Q: The binder covers a mostly helical patch of the target, where nonpolar side chains mix with charged ones. The target is an SCP2 domain-containing protein from the TACK group of archaea, with this sequence: MCGSMGRVKEEFSKIVEAMNSIEEARKLLQGWDKVLQFEIEGEEPFYLKVEGGEAKLFDGKHEKPDLTFKGPEEVFYKMATGELDPTKAYMMRKYQIVGPLPEAIKFGRVLDAVRKAR

The starting binder is this nanobody, numbered sequentially rather than by an antibody scheme: EVQLVESGGGLVQAGGSLGLSCSASGLPVEYADNGWYRQAPGKQREFVARIDIDDITEYADTVKGRFTISRDNAKNTVYLQMNSLKPEDTAVYYCSSKFLGGPPYWGQGTLVTVSS

Modelled complex:
């Protein structure tokens, strides 16, 4: 039996499946080889690796992520379910982005493509 | 709070030019995907132009070659330069911004009237 997955990672696993299956999202992943680290207060860390146009989730911390998202479990859960606006949450400093902001925005486009198709 | 305010609308003769501005607060236009849309009376809102964070632009076919979207990151403002205006360009023009995967934010609109 897999260990219990935190509810943030669980929601992200659904998002990753959609990223790999939705044509618009897959196009945005092409040539965008990045590692996105998630350091969730109250949940085990995980990271998203995009490589060769494919996204995968992994447990733990990557040695050299391109970008790190940090914040409370409740904030990330509400953003993943659509209950909390990520733009407003960022501007109110409810979570942090460590690394180049343009890459976070590119990730946002992928998420938007997934949201529109679902 | 995120707020977008359009300005520069007005009455202009066909063949003329008009520049619109969209002043943003609460989000940096430099790191946003910005666009202009328009809505004529009794019609659906339609796409006009967009500019992304990499300065890649896209235009509706009906405005290509006549309209130019740009931005000034220092003033946190997005522009739409409209040249060779036609009566069918008459509409309320809205700017929009998307940032960090959030929903699009919209301004209240500015009216452009193109007379023959």
């Amino acid at each position: 039996m897999c260990g219990s997955m935190g509810r943030v990672k669980e929601e992200f696993s659904k998002i990753v499946e959609a990223m790999n299956s939705i044509e618009e999202a897959r196009k945005l992943l092409q040539g965008w080889d990045k590692v996105l680290q998630f350091e969730i207060e109250g949940e085990e860390p995980f990271y998203l690796k995009v490589e060769g146009g494919e996204a995968k989730l992994f447990d733990g911390k990557h040695e050299k992520p391109d970008l790190t998202f940090k914040g409370p479990e409740e904030v990330f859960y509400k953003m993943a379910t659509g209950e909390l606006d990520p733009t407003k949450a960022y501007m109110m400093r409810k979570y942090q982005i460590v690394g180049p902001l343009p890459e976070a925005i590119k990730f946002g486009r992928v998420l938007d493509a997934v949201r529109k198709a679902r | 709070e995120v707020q977008l305010v359009e300005s520069g609308g007005g009455l202009v003769q066909a063949g003329g030019s008009l520049g619109l501005s969209c002043s943003a607060s609460g989000l940096p236009v430099e790191y946003a995907d910005n666009g202009w849309y328009r809505q004529a009376p009794g019609k659906q809102r339609e796409f006009v132009a967009r500019i992304d964070i990499d300065d890649i632009t896209e235009y509706a076919d009906t405005v290509k070659g006549r309209f130019t979207i740009s931005r000034d990151n220092a003033k946190n403002t997005v522009y739409l330069q409209m040249n060779s205006l036609k009566p069918e360009d008459t509409a309320v023009y809205y700017c929009s911004s998307k940032f960090l995967g959030g929903p699009p934010y919209w301004g209240q609109g500015t009216l452009v009237t193109v007379s023959s």

What is the evidence for each swap?

A: All structures and outcomes here are computed, and none is measured. Each trial alters the best design so far, called the parent, and is compared with it. The starting nanobody has no reliably predicted pose, so its residues have no contacts that can be assigned.

Q: The first trial changes Asp33 to Asn in the binder's CDR1. Is predicted binding up, down or flat?

A: Down. The swap removes a negative charge while keeping nearly the same shape. The pose stays uncertain, so contacts offer no explanation, and Asp33 stays.

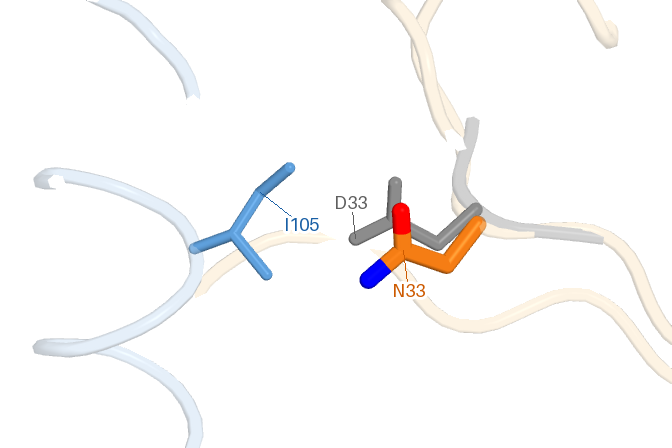
Asp33 to Asn near target Ile105, with the old side chain gray, the new one orange and target residues blue. Each close-up shows one of several predicted models, with close polar atoms joined by dashes; the text follows the consensus of the predictions, so the two can differ.

Q: With Leu27 to Phe and Tyr31 to Arg, both in CDR1, would the binder be expected to hold on more firmly?

A: No, less firmly. An aromatic ring arrives at one position and gives way to a positive charge at the other. No dependable pose emerges, and neither swap can be blamed individually.

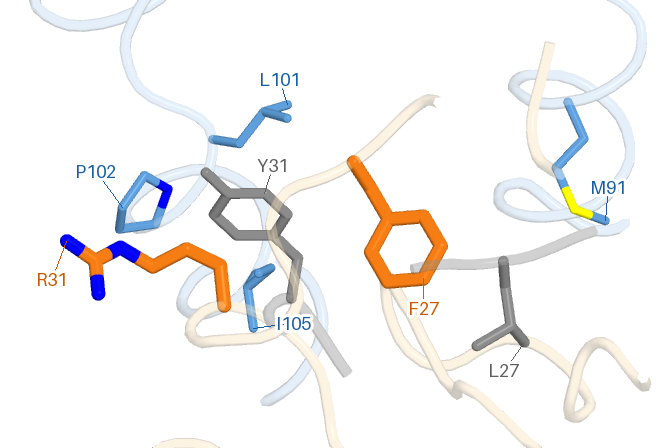
Leu27 to Phe and Tyr31 to Arg, with target Met91, Leu101, Pro102 and Ile105.

Q: Do Asp33 to Glu in CDR1 and Leu100 to Phe in CDR3 together give a predicted gain in affinity?

A: No, they reduce it. Both enlarge a side chain while keeping its acidic or nonpolar character, but with the placement unresolved, the cause is unknown.

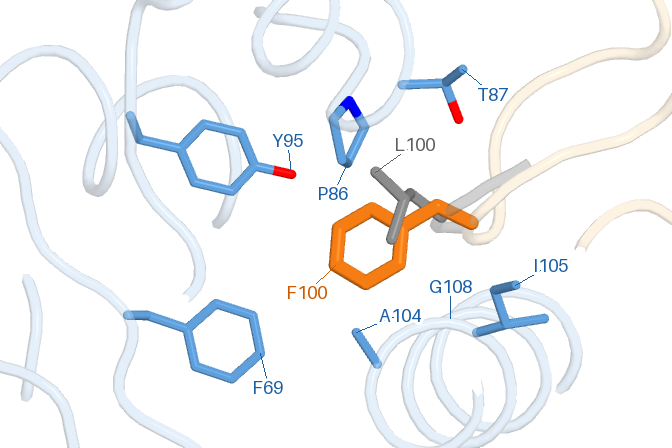
Leu100 to Phe, with target residues including Pro86, Thr87, Ile105 and Gly108.

Q: How does predicted affinity change with Asp54 to Ser, in CDR2?

A: It falls. A small hydroxyl replaces the acid, and again there is no trustworthy pose to interpret.

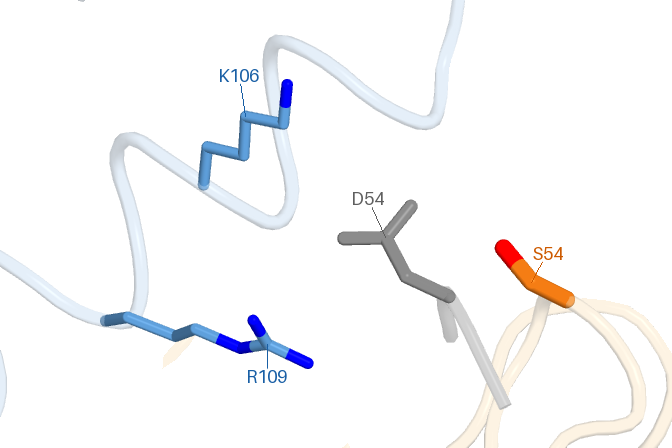
Asp54 to Ser, with target Lys106 and Arg109.

Q: Is Gly102 to Arg, in CDR3, predicted to be beneficial, detrimental or neutral?

A: Detrimental. Arginine adds bulk and charge and allows fewer backbone shapes than glycine. Any of these might matter, but the binding mode remains unclear.

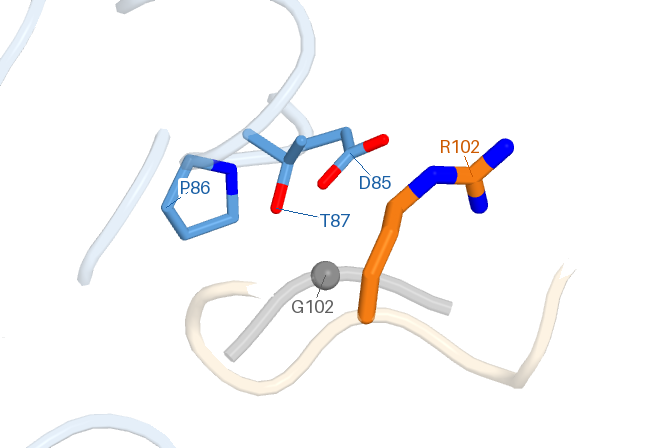
Gly102 to Arg, with target Asp85, Pro86 and Thr87.

Q: Were the binder to carry Asp54 to Gln in CDR2 and Lys98 to Val in CDR3, how would it fare in prediction?

A: Likely worse than the parent, and still without a settled pose. Both variants lacking the acid at position 54 do worse, although here the loss of the lysine could also contribute.

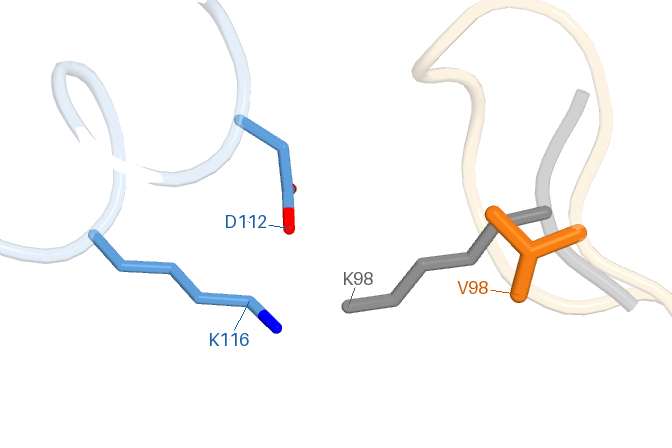
Lys98 to Val, with target Asp112 and Lys116.

Q: Is predicted binding up, down or flat after Ile53 to Asp, in CDR2?

A: Flat. Trading a nonpolar side chain for an acid makes little difference, and the pose is still undetermined. The starting design remains the parent.

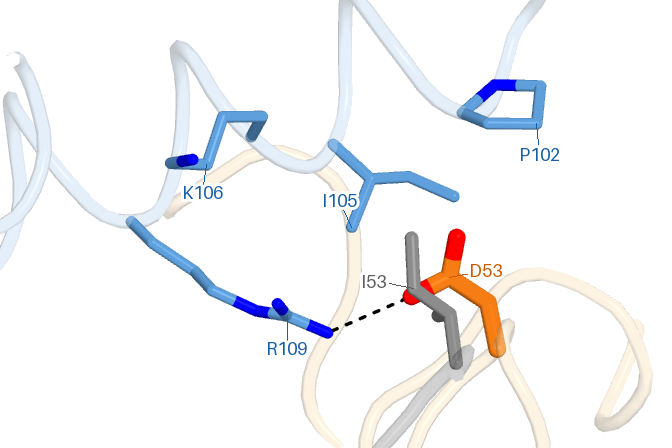
Ile53 to Asp, with target Pro102, Ile105, Lys106 and Arg109.

Q: With Gly26 to Leu in CDR1 and Phe99 to Ser in CDR3, would the modelled grip be firmer?

A: Yes, far firmer, and a credible pose appears. The binder's Leu26 rests against target Met91 and Met92, whose flexible nonpolar side chains suit a leucine. Its Ser99 hydrogen-bonds to target Asp85 and sits against Thr87.

A plausible reading is that leucine supplies packing that glycine cannot, while serine fits a polar spot better than a bulky ring. The credit cannot be divided between them. Both swaps carry forward into the new parent.

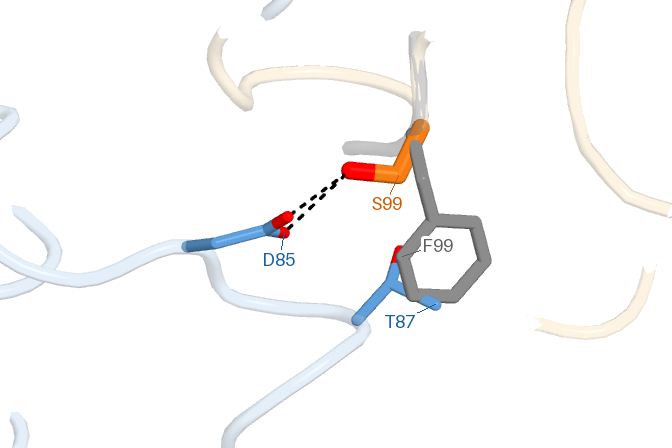
Phe99 to Ser, with target Asp85 and Thr87 and the old binder overlaid on the new pose.

Q: In this parent, Leu27 of CDR1 lies against target Thr87. Is Leu27 to Asn predicted to be a gain-of-affinity swap?

A: Yes, affinity improves greatly. Asn27 keeps the contact with target Thr87 and adds hydrogen bonds to Asp85 and the backbone of Lys88. The binder's Ser99 gives up its own bond to that aspartate.

Asparagine is close to leucine in size, but its amide can donate and accept hydrogen bonds, so it probably fills the same space while satisfying polar groups that leucine cannot. This design becomes the parent.

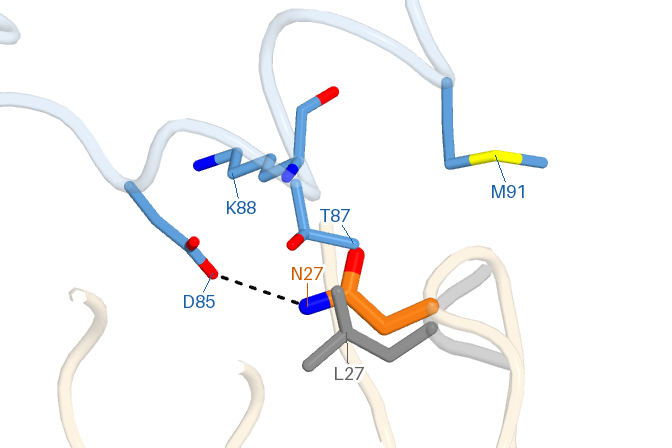
Leu27 to Asn, with target Asp85, Thr87, Lys88 and Met91.

Q: The binder's Tyr31 touches target Leu101 and Ile105, and its Leu100 lies along target Gly108, Arg109 and Asp112. What happens to predicted affinity with Tyr31 to Ile and Leu100 to Phe?

A: It falls sharply, and the pose becomes unreliable. Isoleucine may not cover the nonpolar patch as the tyrosine ring does, and phenylalanine may fit poorly where leucine meets the helix. Either could be responsible.

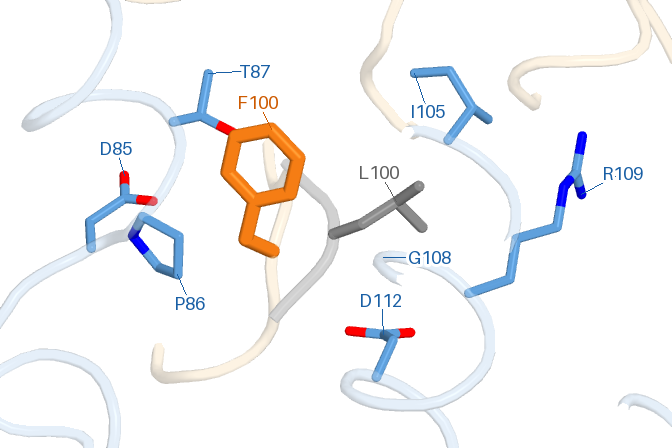
Leu100 to Phe overlaid on the parent's pose, with target residues including Gly108, Arg109 and Asp112.

Q: Pro28 of CDR1 contacts target Met91. Which predicted label fits Pro28 to Leu together with Leu100 to Phe: beneficial, detrimental or neutral?

A: Strongly detrimental, with no dependable pose left. Proline restrains the backbone right beside the binder's Asn27, so replacing it could loosen that loop. The phenylalanine may contribute too.

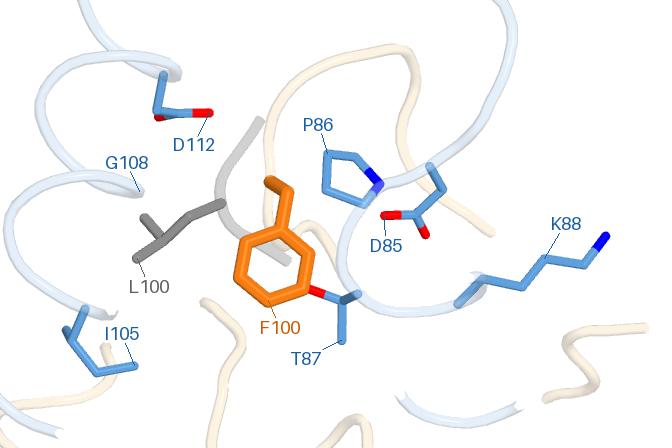
Leu100 to Phe overlaid on the parent's pose, with target residues including Thr87, Ile105, Gly108 and Asp112.

Q: Pro103 of CDR3 rests on target Asp85. How would a binder carrying Pro103 to Ser fare in prediction?

A: Likely far worse than the parent, and its placement becomes uncertain. Serine could in principle hydrogen-bond to an aspartate, so the result suggests that proline's packing or its hold on the loop's shape matters more.

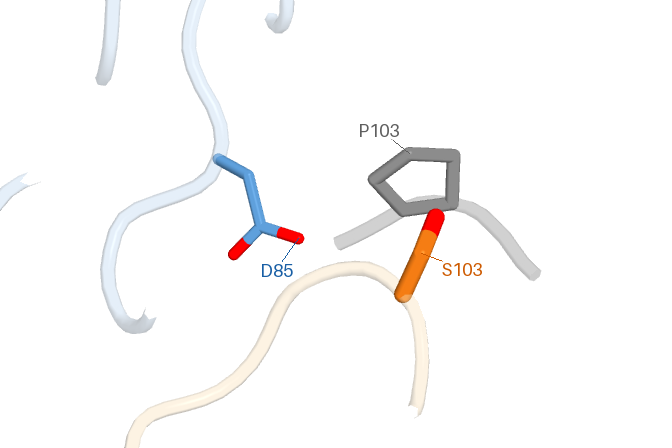
Pro103 to Ser, with target Asp85.

Q: The binder's Asn27 bonds to target Asp85 and the Lys88 backbone, and touches Thr87. Is predicted binding up, down or flat after Asn27 to His?

A: Down, by a wide margin, and the pose is no longer credible. Histidine can form hydrogen bonds too, but its ring is larger and holds its polar atoms in different places. Polarity alone seems insufficient here.

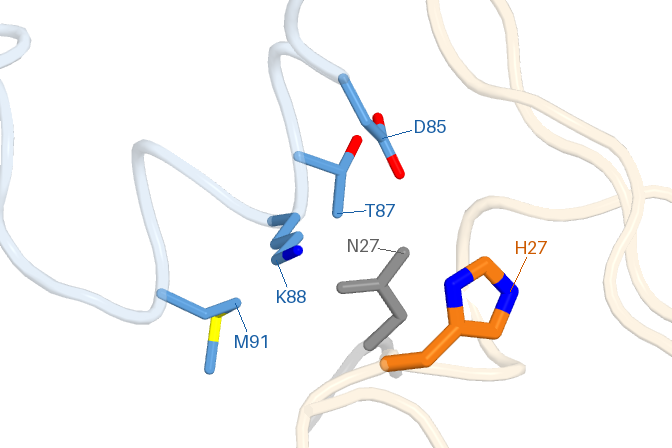
Asn27 to His overlaid on the parent's pose, with target Asp85, Thr87, Lys88 and Met91.

Q: The binder's Pro28 touches target Met91, and its Lys98 forms a salt bridge with target Asp112. With Pro28 to Leu and Lys98 to Gln, would it be expected to hold on more firmly?

A: No, much less firmly. Leu28 still reaches target Met91, and Gln98 hydrogen-bonds to target Asp112 without the attraction of opposite charges. The binder shifts: its Asp33 and Asp52 gain salt bridges to target Arg109, and its Ile53 meets target Ile105.

Meanwhile, binder Val2 leaves target Lys88, binder Leu26 leaves target Met92, and binder Asn27 loses its bond to target Asp85. The new contacts apparently fail to make up for these losses.

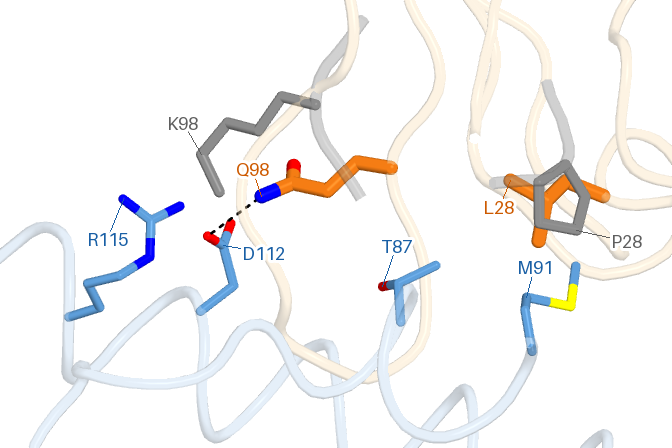
Pro28 to Leu and Lys98 to Gln, with target Thr87, Met91, Asp112 and Arg115.

Q: Back at the binder's Asn27, which meets target Asp85, Thr87 and Lys88, does Asn27 to Gly bring a predicted gain in affinity?

A: No, it greatly reduces affinity and leaves the pose in doubt. Glycine has no side chain to pack or bond with, and it makes the loop more flexible. Since leucine supports a pose here while glycine and histidine do not, size and shape probably matter, with asparagine adding well-placed hydrogen bonds.

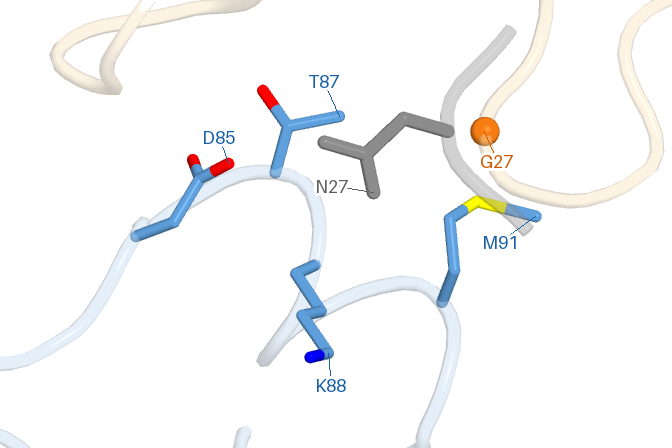
Asn27 to Gly, with target Asp85, Thr87, Lys88 and Met91.

Q: The binder's Tyr31 covers target Leu101 and Ile105, while its Lys98 pairs with target Asp112. How does predicted affinity respond to Tyr31 to Ile with Lys98 to Gln?

A: It falls steeply, and no reliable pose survives. Giving up an aromatic ring and a charge pair may weaken both CDR1 and CDR3, though their shares cannot be separated.

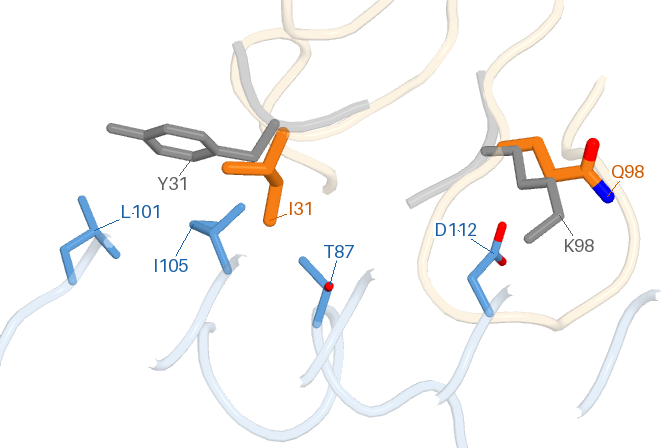
Tyr31 to Ile and Lys98 to Gln overlaid on the parent's pose, with target Thr87, Leu101, Ile105 and Asp112.

Q: The binder's Tyr105, in CDR3, both leans on target Asp85 and hydrogen-bonds to it. Is Tyr105 to Asp predicted to be beneficial, detrimental or neutral?

A: Heavily detrimental. The new Asp105 forms a salt bridge with target Lys88 but loses the tyrosine's contacts with target Asp85. The binder's Ser99 regains its bond to that aspartate, while its Asn27 lets go. The salt bridge probably cannot repay the lost ring and the disturbed hydrogen bonds, and a new acid near the target's own may add repulsion.

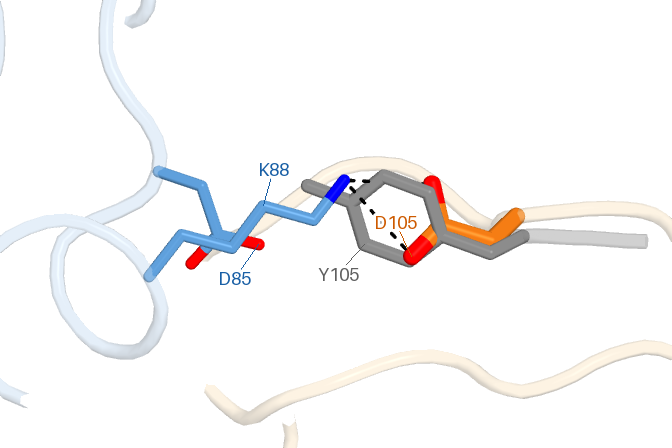
Tyr105 to Asp, with target Asp85 and Lys88.

Q: Were the binder to carry only Pro28 to Leu, at the position touching target Met91, how would it fare in prediction?

A: Likely far worse than the parent. Leu28 keeps that contact, but the binder shifts. Its Asp33 pairs with target Arg109, and its Ile53 meets target Pro102 and Ile105. As with the Gln98 combination, its Val2, Leu26 and Asn27 lose their respective contacts with target Lys88, Met92 and Asp85.

This swap alone is therefore enough to cause a large predicted loss. Proline's likely job is to hold CDR1 in a shape that positions its neighbours.

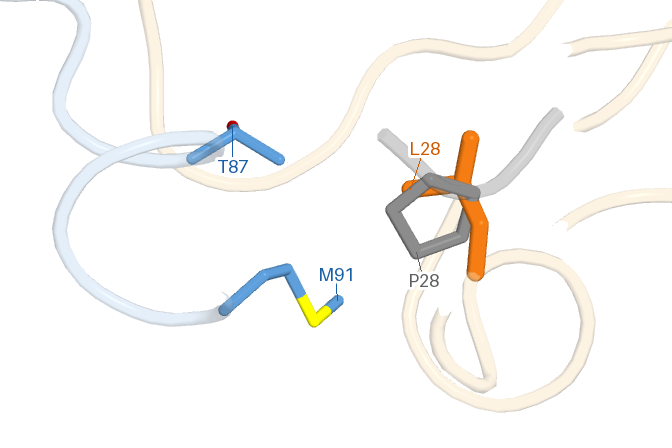
Pro28 to Leu, with target Thr87 and Met91.

Q: The binder's Lys98 pairs with target Asp112, and its Leu100 lies against target Gly108, Arg109 and Asp112. Is predicted binding up, down or flat after Lys98 to Gln with Leu100 to Phe?

A: Far down. Gln98 makes a hydrogen bond to target Asp112, and Phe100 settles at a different spot, among target Thr87, Tyr90, Ile97 and Ile105. The binder's Tyr31 gains contact with target Pro102, and its Asp33 and Asp52 pair with target Arg109.

However, binder Leu26 leaves both target methionines and binder Val2 leaves target Lys88. The ring may find its new site at the expense of that packing, but the lost lysine charge is also a candidate.

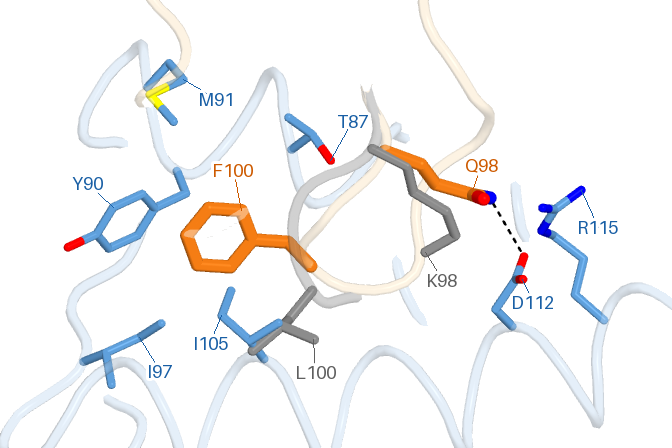
Lys98 to Gln and Leu100 to Phe, with target residues including Thr87, Tyr90, Ile97, Ile105 and Asp112.

Q: Which design is best overall?

A: The one carrying Gly26 to Leu, Leu27 to Asn and Phe99 to Ser. It has a confidently modelled interface and is predicted to bind far better than the start. Its sequence is: EVQLVESGGGLVQAGGSLGLSCSASLNPVEYADNGWYRQAPGKQREFVARIDIDDITEYADTVKGRFTISRDNAKNTVYLQMNSLKPEDTAVYYCSSKSLGGPPYWGQGTLVTVSS

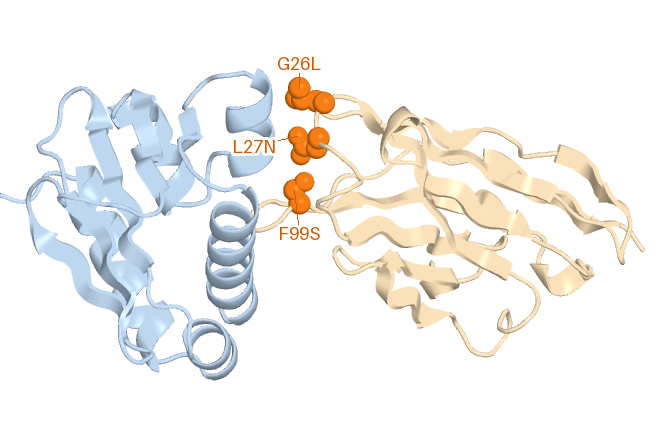
The whole final complex, with the target pale blue, the binder pale orange and the side chains that differ from the start as orange spheres.

Q: What does this target want from a binder?

A: Around target Asp85, Thr87 and Lys88, the predictions favor a closely fitted polar arrangement: asparagine at binder position 27, tyrosine at 105, proline at 103 and a small serine at 99. Beside it, target Met91 and Met92 suit the nonpolar Leu26, with the binder's rigid Pro28 apparently keeping the loop in place. The binder's Tyr31 covers the other nonpolar patch, target Leu101 and Ile105.

On the charged side, the favored design pairs its Lys98 with target Asp112 and its Asp54 with target Arg109. Its Leu100 fits against the helix at target Gly108, and the backbone of its Gly101 bonds to target Asp112 and Arg115. The preferences at binder positions 26, 31, 98, 99 and 100 are less certain, because those change only in combination.

The predictions argue against replacing the binder's Pro28 with leucine or Pro103 with serine, putting glycine or histidine at 27, or putting an acid at 105. They also warn against judging a swap by its new contacts alone, since every variant that gains a salt bridge while giving up established CDR1 contacts is predicted to bind far worse.